# Edits to a minibinder against a Magnetospirillum CheW-like protein

The target was a CheW-like domain-containing protein from Magnetospirillum.

Target sequence: MDAAAKGDGLAVVTFRLGGHSFGFGAEWVAEVVPNAWLARPPALPAMAAGLLDLGGTAITVLRGDLLLGLPEQSFGLDASILVMKGQKGRVGLLTGRVDGVRDLQSFTYQPVDGENNFQGCLRAQLVSDGFVVHLLDWPRMLGAEEQARLAEFEDRATQRLALWDDTPS

Starting binder sequence: MEDIKELVKKILKKLEKRPTAIIDLPSGYIFVYLLEDGSLEVKPQIRAKDLNNEEKRKEIKRYGREIKKELKEVLQ

A model of the two together, with the target as the first chain:
Amino acid sequence: MDAAAKGDGLAVVTFRLGGHSFGFGAEWVAEVVPNAWLARPPALPAMAAGLLDLGGTAITVLRGDLLLGLPEQSFGLDASILVMKGQKGRVGLLTGRVDGVRDLQSFTYQPVDGENNFQGCLRAQLVSDGFVVHLLDWPRMLGAEEQARLAEFEDRATQRLALWDDTPS
Amino acid sequence: MEDIKELVKKILKKLEKRPTAIIDLPSGYIFVYLLEDGSLEVKPQIRAKDLNNEEKRKEIKRYGREIKKELKEVLQ
């Protein structure tokens, strides 16, 4: 086993979606916040659930179910938004309940064998006593060109949010 | 410490426009939801960078409790 592949101190944020358990390396996750009302202006990108105003900044929140090729899910107040790090800013990902943060070393790492890969986003399967977490690769899930399009949309949306909130803080 | 009465005024103003108000504080966020039955739910949320900071965790939870208490008093 390659010691470098195990990586000391690596953490995985785990969550539920579409009857599955998924995870991201914690290095990709800026915040975990509960679901909230999302603005839905015209020209919202096809994969977006809406815009979240978090601290005065508009964050596009994408549908996790759609990005992973899952059947469309219903999201209530027990759902979560993972605020993901990006090159041009932060992007939200609407998911089910976040279960917590676990050490990567608490799992047996199994490389993907080419079967169900959730729209090419699956990096590995993490196994612990029959429990499986599908480890996702955030850059595969939202590439640089897609991030650039979101940045352009967010610039327009930030302007619109300022029009909705007449009082600067 | 932020003035709870002023935070509640800000929350109620935000809730006039949308069913979720989010207040950004040094110790975290406070999410307040206007539910379909007309009741309010308050969720304190610690920042990801502060998950192991017990002082900030206690502080954001205290804000949540105080805001919930003040909301009940204002809405009686």
């Amino acid at each position: 086993m390659d010691a470098a592949a195990k990586g000391d101190g690596l953490a995985v944020v785990t969550f539920r979606l579409g009857g599955h358990s998924f995870g991201f390396g914690a290095e990709w996750v800026a915040e975990v916040v509960p679901n909230a009302w999302l603005a839905r202006p015209p020209a919202l990108p096809a994969m977006a659930a809406g815009l979240l105003d978090l601290g005065g900044t508009a964050i596009t929140v994408l549908r996790g179910d759609l990005l992973l090729g899952l059947p469309e899910q219903s999201f209530g107040l027990d759902a979560s938004i993972l605020v993901m790090k990006g090159q041009k800013g932060r992007v939200g990902l609407l998911t089910g309940r976040v279960d917590g943060v676990r050490d990567l070393q608490s799992f047996t790492y199994q490389p993907v064998d080419g079967e169900n890969n959730f729209q090419g986003c699956l990096r590995a399967q993490l196994v612990s006593d029959g429990f499986v977490v599908h480890l996702l690769d955030w850059p595969r899930m939202l590439g640089a060109e897609e991030q650039a399009r979101l940045a352009e949309f967010e610039d327009r949306a930030t302007q619109r949010l300022a029009l909705w909130d007449d009082t600067p803080s | 410490m932020e003035d709870i009465k002023e935070l509640v005024k800000k929350i109620l103003k935000k809730l006039e426009k949308r069913p979720t108000a989010i207040i950004d504080l040094p110790s975290g966020y406070i999410f307040v939801y206007l539910l379909e039955d007309g009741s309010l739910e308050v969720k304190p949320q610690i920042r990801a960078k502060d998950l192991n900071n017990e002082e900030k965790r206690k502080e954001i939870k205290r804000y949540g409790r105080e805001i919930k208490k003040e909301l009940k008093e204002v809405l009686q």

All structures and binding outcomes described here were computed, and none was measured experimentally.

1. The first mutant changed phenylalanine 31 to histidine, leucine 35 to histidine and alanine 48 to methionine. Predicted affinity decreased sharply against the starting design, which remained the parent, the best design so far. On the binder's second strand, Phe31 had packed against target Val33, Pro34 and Ala36, and Leu35 had grazed target Leu77; loop residue Ala48 had contacted target Glu31. The mutant could not be placed reliably, perhaps because polar histidines suited these nonpolar partners poorly.

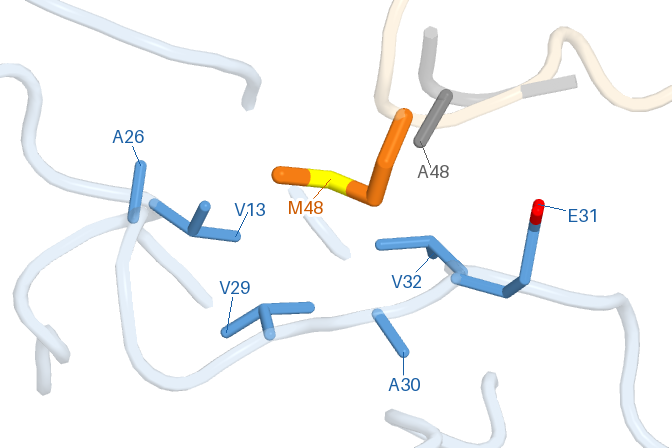
Alanine 48 to methionine, with the old side chain gray, the new one orange and target residues including Val13, Glu31 and Val32 blue. Here and below, any dashes link polar atoms that lie close in one sampled model; the text counts only contacts that most of the models share.

2. Changing leucine 35 to tryptophan alone made the modelled interface deteriorate severely, and the edit was dropped. The leucine had made only glancing contact with target Leu77, yet no dependable binding mode remained. So slight a contact did not explain the loss.

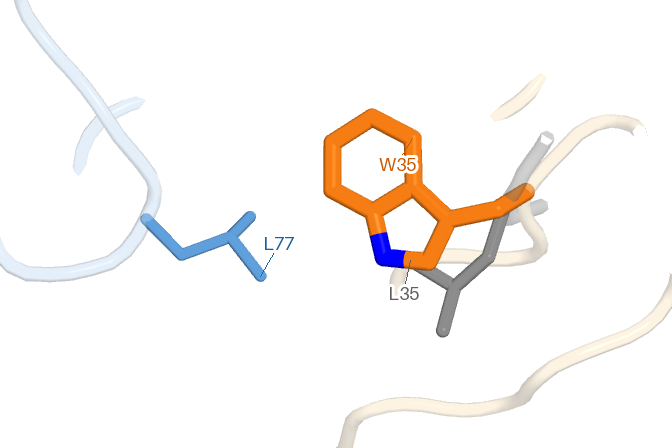
Leucine 35 to tryptophan, beside target Leu77.

3. With leucine 35 to alanine, predicted affinity again decreased sharply, and the parent was kept. The binder's placement was uncertain here too. Since both larger and smaller side chains fared badly, leucine may have had the size needed to support the binder's own structure.

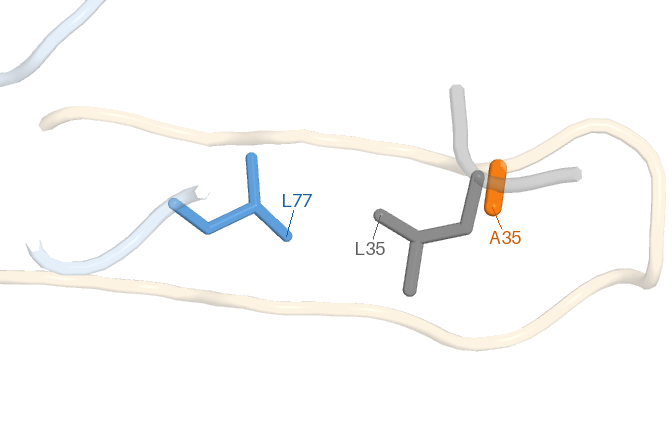
Leucine 35 to alanine, beside target Leu77.

4. The edit of isoleucine 22 to tyrosine, on the first strand, decreased predicted affinity and was discarded. Isoleucine had only brushed target Ala36, Leu52, Asp53 and Leu54, whereas tyrosine lay against Leu54 and hydrogen-bonded to the target's Gly55 backbone. Although further contacts appeared elsewhere, binder Arg18 lost its packing against target Trp37, binder Thr20 its hydrogen bond to that residue, and binder Tyr29 its contact with target Val33. The larger ring may have disturbed more useful interactions than it added.

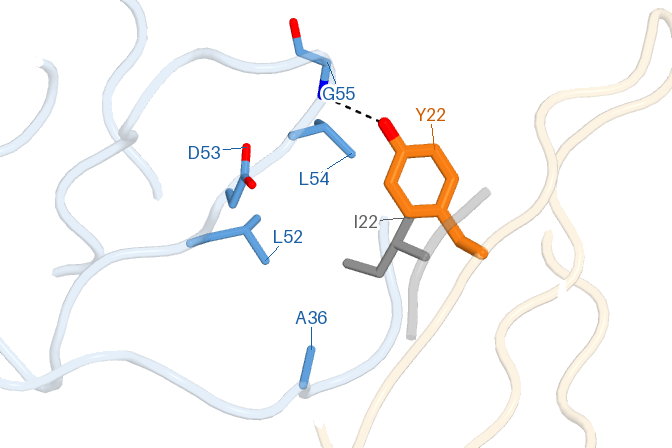
Isoleucine 22 to tyrosine, with target Ala36 and Leu52 through Gly55.

5. This mutant combined arginine 18 to tyrosine, isoleucine 22 to phenylalanine and isoleucine 46 to tryptophan. The modelled interface deteriorated greatly, so the parent stood. In the binder's loops, Arg18 had rested on target Trp37 and formed a salt bridge with target Asp165, while Ile46 had no consistent partner. Without a trustworthy model of the complex, the lost charge could not be separated from the added bulk.

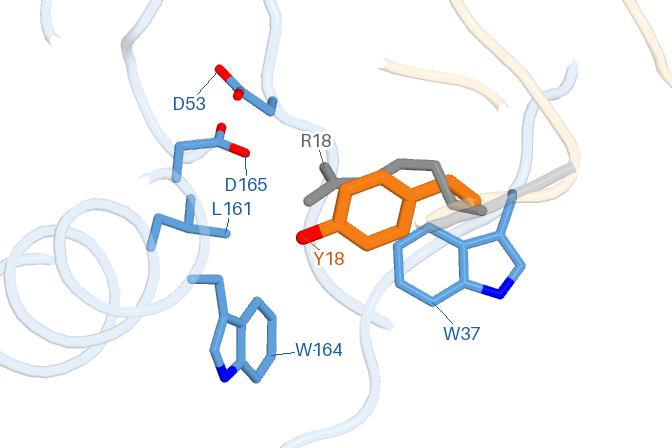
Arginine 18 to tyrosine, superimposed on the parent's pose near target Trp37, Trp164 and Asp165.

6. Proline 19 to isoleucine, tyrosine 29 to leucine and arginine 47 to histidine together decreased predicted affinity steeply, and none was retained. The binder's loop residues Pro19 and Arg47 had touched target Trp37 and, lightly, Glu31, respectively, while its second-strand Tyr29 had covered target Glu31, Val33 and Leu54. No clear binding mode emerged. Losing either proline's rigidity or tyrosine's broad ring could have contributed.

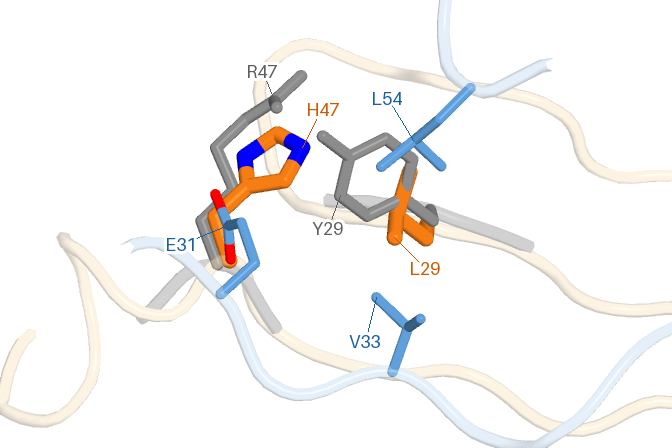
Tyrosine 29 to leucine and arginine 47 to histidine, overlaid on the parent's pose with target Glu31, Val33 and Leu54.

7. Next came lysine 17 to glycine, isoleucine 22 to tryptophan and tyrosine 29 to lysine. The modelled interface deteriorated severely, and the mutant was set aside. Lys17, in the binder's first helix, had hydrogen-bonded to the backbone of target Trp164. Glycine tends to weaken helices, and a lysine at binder position 29 would cover nonpolar target Val33 and Leu54 poorly, but the complex was too uncertain to confirm either explanation.

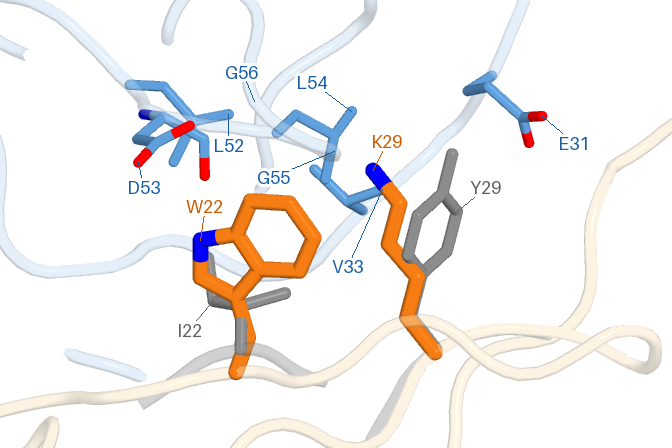
Isoleucine 22 to tryptophan and tyrosine 29 to lysine, overlaid on the parent's pose near target Glu31, Val33 and Leu54.

8. Predicted affinity decreased on changing tyrosine 33 to phenylalanine, so tyrosine stayed. This second-strand residue had hydrogen-bonded to the backbone of target Asn35 and leaned on target Leu77. Phenylalanine, lacking the hydroxyl, packed against target Pro34 and Asn35 instead. Binder Leu35 took up contact with target Leu77, while binder Tyr29 lost target Val33. The new packing apparently did not repay the missing hydrogen bond.

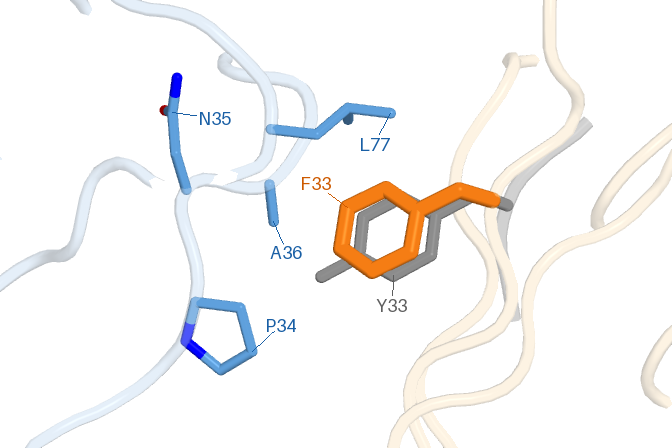
Tyrosine 33 to phenylalanine, with target Pro34, Asn35, Ala36 and Leu77.

9. Changing tyrosine 29 to phenylalanine increased predicted affinity, and this mutant became the parent. Both rings lay against target Glu31, Val33 and Leu54, so the contacts did not explain the gain. Unlike binder Tyr33, this tyrosine had made no hydrogen bond to the target in the parent, which may be why its hydroxyl was dispensable.

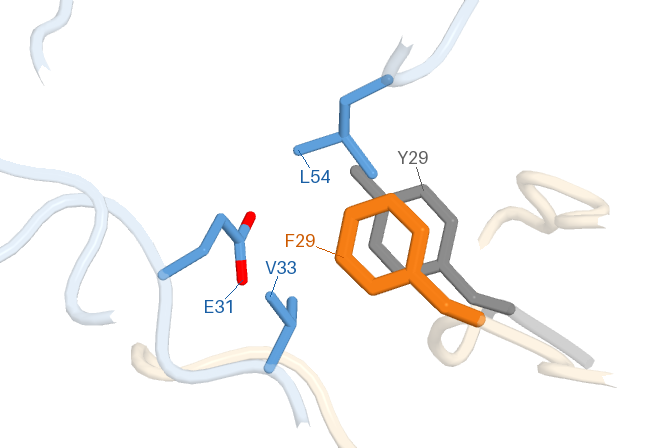
Tyrosine 29 to phenylalanine, with target Glu31, Val33 and Leu54.

10. After the edit of alanine 48 to glutamate, the modelled interface deteriorated, and the parent was retained. Alanine had packed against target Glu31 and hydrogen-bonded to it through its own backbone. The mutant docked differently, its Glu48 forming a salt bridge with target Arg40 and touching target Ala49 and Arg63. Repulsion between the two glutamates may have disfavored the original arrangement.

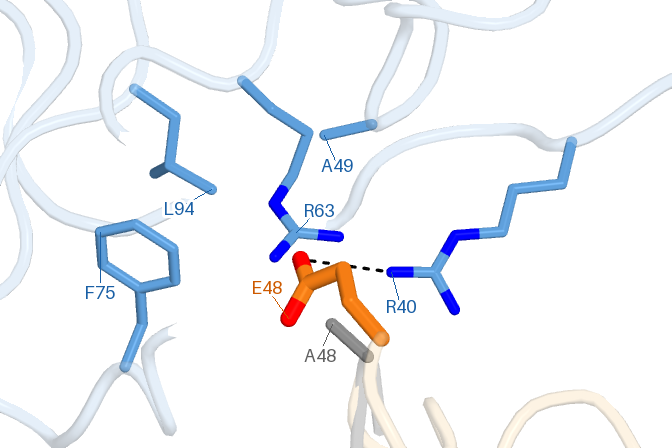
Alanine 48 to glutamate, with the parent overlaid on the mutant's pose near target Arg40, Ala49 and Arg63.

11. Phenylalanine 29 to tyrosine, alanine 48 to phenylalanine and asparagine 52 to glycine were made together. The modelled interface improved greatly, and all three edits were carried forward. Binder Phe48 kept the backbone hydrogen bond and packing with target Glu31 while also reaching target Val13, Ala26, Val29, Ala30, Val32 and Val101. Elsewhere, binder Lys14 gained a salt bridge with target Asp165. Binder position 29 kept its partners, and loop position 52 had no lasting contact before or after. Covering the largely hydrophobic patch with a ring was therefore the likeliest source of the gain, although that edit was not tested alone.

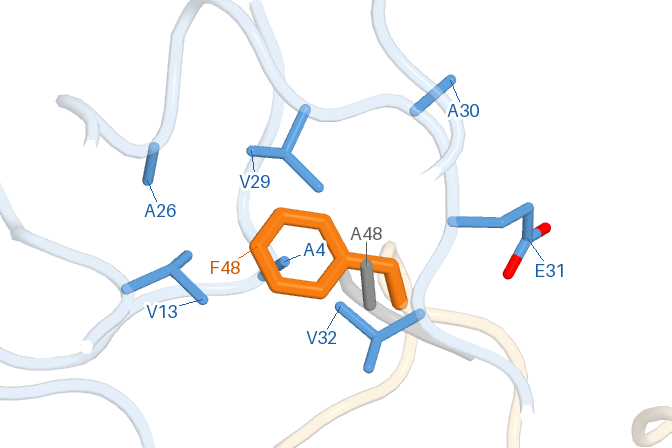
Alanine 48 to phenylalanine, with target Val13, Ala26 and Val29 through Val32.

12. With threonine 20 to tryptophan, tyrosine 29 to histidine and arginine 47 to methionine, predicted affinity decreased sharply, leaving the new parent in place. On the binder's first strand, Thr20 had touched target Ala36 and hydrogen-bonded to the target's Trp37 backbone. Binder Arg47 had by now formed a salt bridge with target Glu31, which binder Tyr29 also contacted. Methionine could not preserve that bridge and tryptophan may have been too bulky, but no reliable placement was available to apportion the loss.

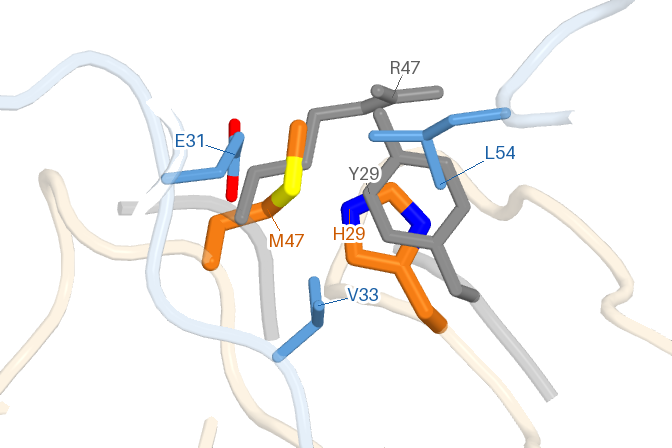
Tyrosine 29 to histidine and arginine 47 to methionine, with target Glu31, Val33 and Leu54.

13. The next mutant carried tyrosine 29 to phenylalanine, leucine 35 to phenylalanine and phenylalanine 48 to alanine. Its modelled interface deteriorated severely, and it was rejected. Alanine could not span the hydrophobic patch that binder Phe48 had covered, and no convincing complex was predicted. However, Phe29 and Ala48 had coexisted in an earlier parent, so replacing the sensitive binder Leu35 may also have mattered.

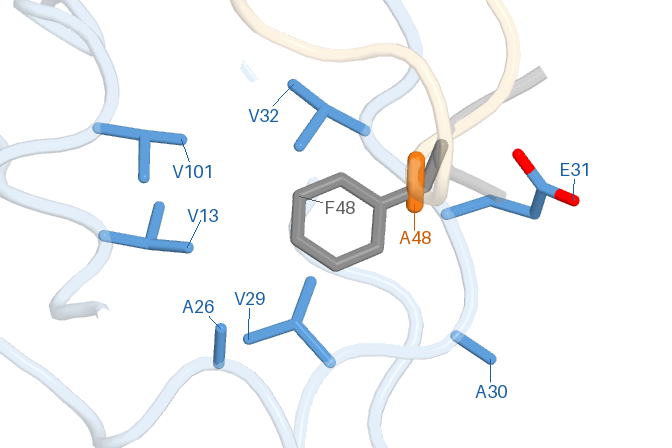
Phenylalanine 48 to alanine, among target residues including Val13, Ala26, Val32 and Val101.

14. On the third strand, glutamine 45 to tyrosine decreased predicted affinity and was not kept. Glutamine had hydrogen-bonded to the backbone of target Val32 and packed against target Val33 and Pro34; tyrosine retained only Pro34. Nearby binder Lys43 also lost its contact with Pro34 and its hydrogen bond to the target's Leu77 backbone. A slender amide seemed to suit this stretch of target backbone better than a bulky ring.

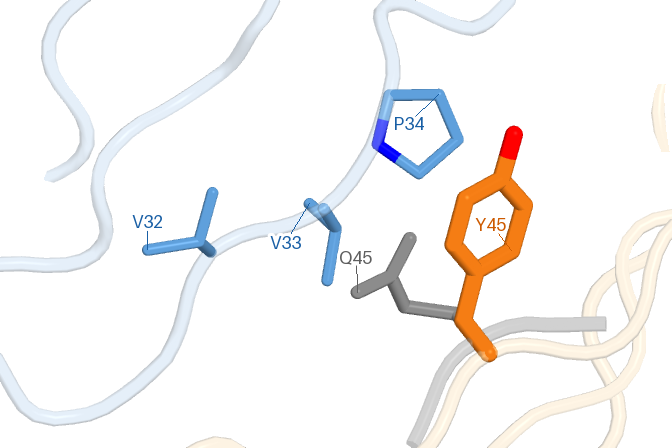
Glutamine 45 to tyrosine, with target Val32, Val33 and Pro34.

15. Changing arginine 18 to glutamine left predicted affinity essentially unchanged, and the parent stood. Glutamine preserved the packing against target Trp37 but gave up the salt bridge with target Asp165. That bridge apparently added little, perhaps because binder Lys14 also paired with Asp165.

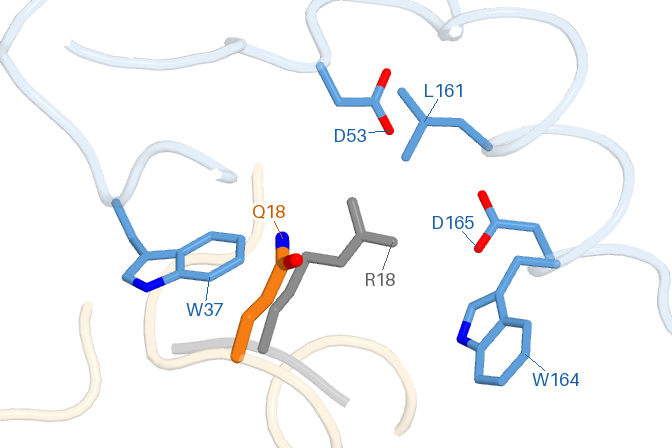
Arginine 18 to glutamine, near target Trp37, Trp164 and Asp165.

16. With lysine 17 to glutamine, the modelled interface neither improved nor deteriorated appreciably, and the edit was not adopted. The lysine's salt bridge with target Asp166 disappeared, as did that between binder Lys14 and target Asp165, and glutamine found no stable partner. Charge pairs near the end of a chain are often mobile and well hydrated, which could explain their small effect.

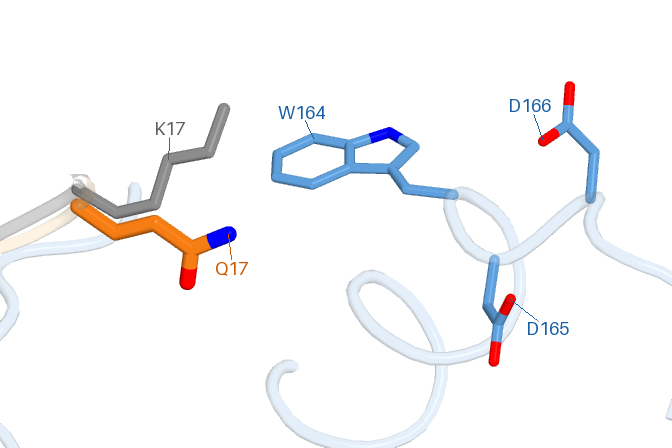
Lysine 17 to glutamine, with target Trp164, Asp165 and Asp166.

17. Lysine 14 to leucine, tyrosine 29 to phenylalanine and phenylalanine 31 to methionine together decreased predicted affinity greatly, and the parent was kept. Binder Leu14 could not pair with target Asp165, and binder Met31 held target Pro34 but lost Val33 and Ala36. Although binder Ile22 gained target Ala36, binder Lys43, Gln45 and Phe48 all lost interactions. Binder Phe29 kept its contacts and had helped earlier, and the Lys14 bridge had seemed expendable, so losing the ring at position 31 was the most plausible cause, though it was not isolated.

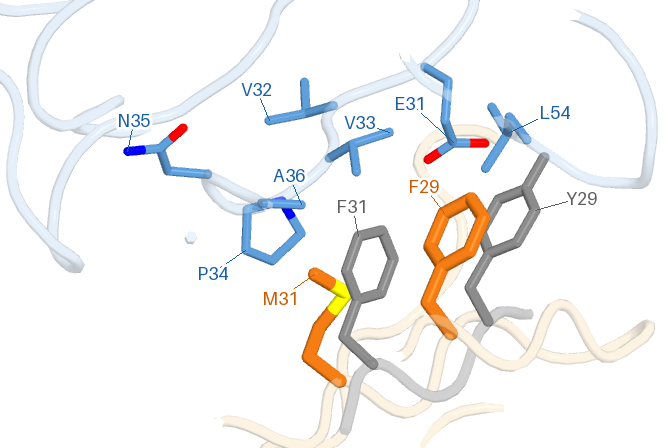
Tyrosine 29 to phenylalanine and phenylalanine 31 to methionine, with target Glu31 through Ala36 and Leu54.

The best design was mutant 11, with a predicted affinity far above that of the start and a confidently modelled interface. Because position 29 had returned to tyrosine, its only net edits were alanine 48 to phenylalanine and asparagine 52 to glycine.

Final binder sequence: MEDIKELVKKILKKLEKRPTAIIDLPSGYIFVYLLEDGSLEVKPQIRFKDLGNEEKRKEIKRYGREIKKELKEVLQ

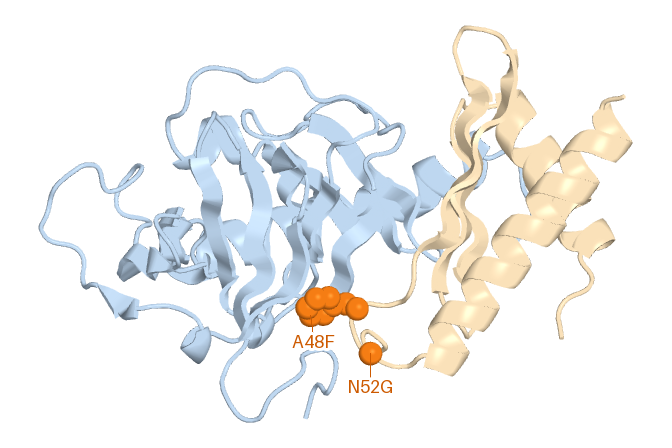
The whole final complex, with the target pale blue, the binder pale orange and side chains that differ from the start as orange spheres.

Overall, the predictions favored a binder that covered the target's nonpolar strand surface with aromatic rings while hydrogen-bonding to its backbone. The best design placed phenylalanine at binder position 48 against the patch around target Val13, Val32 and Val101, and phenylalanine at 31 over target Val33, Pro34 and Ala36. Binder position 29 accepted tyrosine or phenylalanine beside target Leu54, with phenylalanine preferred in the only isolated comparison. Binder Tyr33 and Gln45 supplied hydrogen bonds to the target backbone that appeared worth preserving, and binder Thr20 and Lys43 made similar ones.

The predictions disfavored every tested replacement of binder Leu35, a glutamate at 48 facing target Glu31, and tyrosine at binder positions 22 or 45. Salt bridges to target Asp165 and Asp166 seemed secondary, since either Lys17 or Arg18 of the binder could become glutamine with little change in predicted affinity.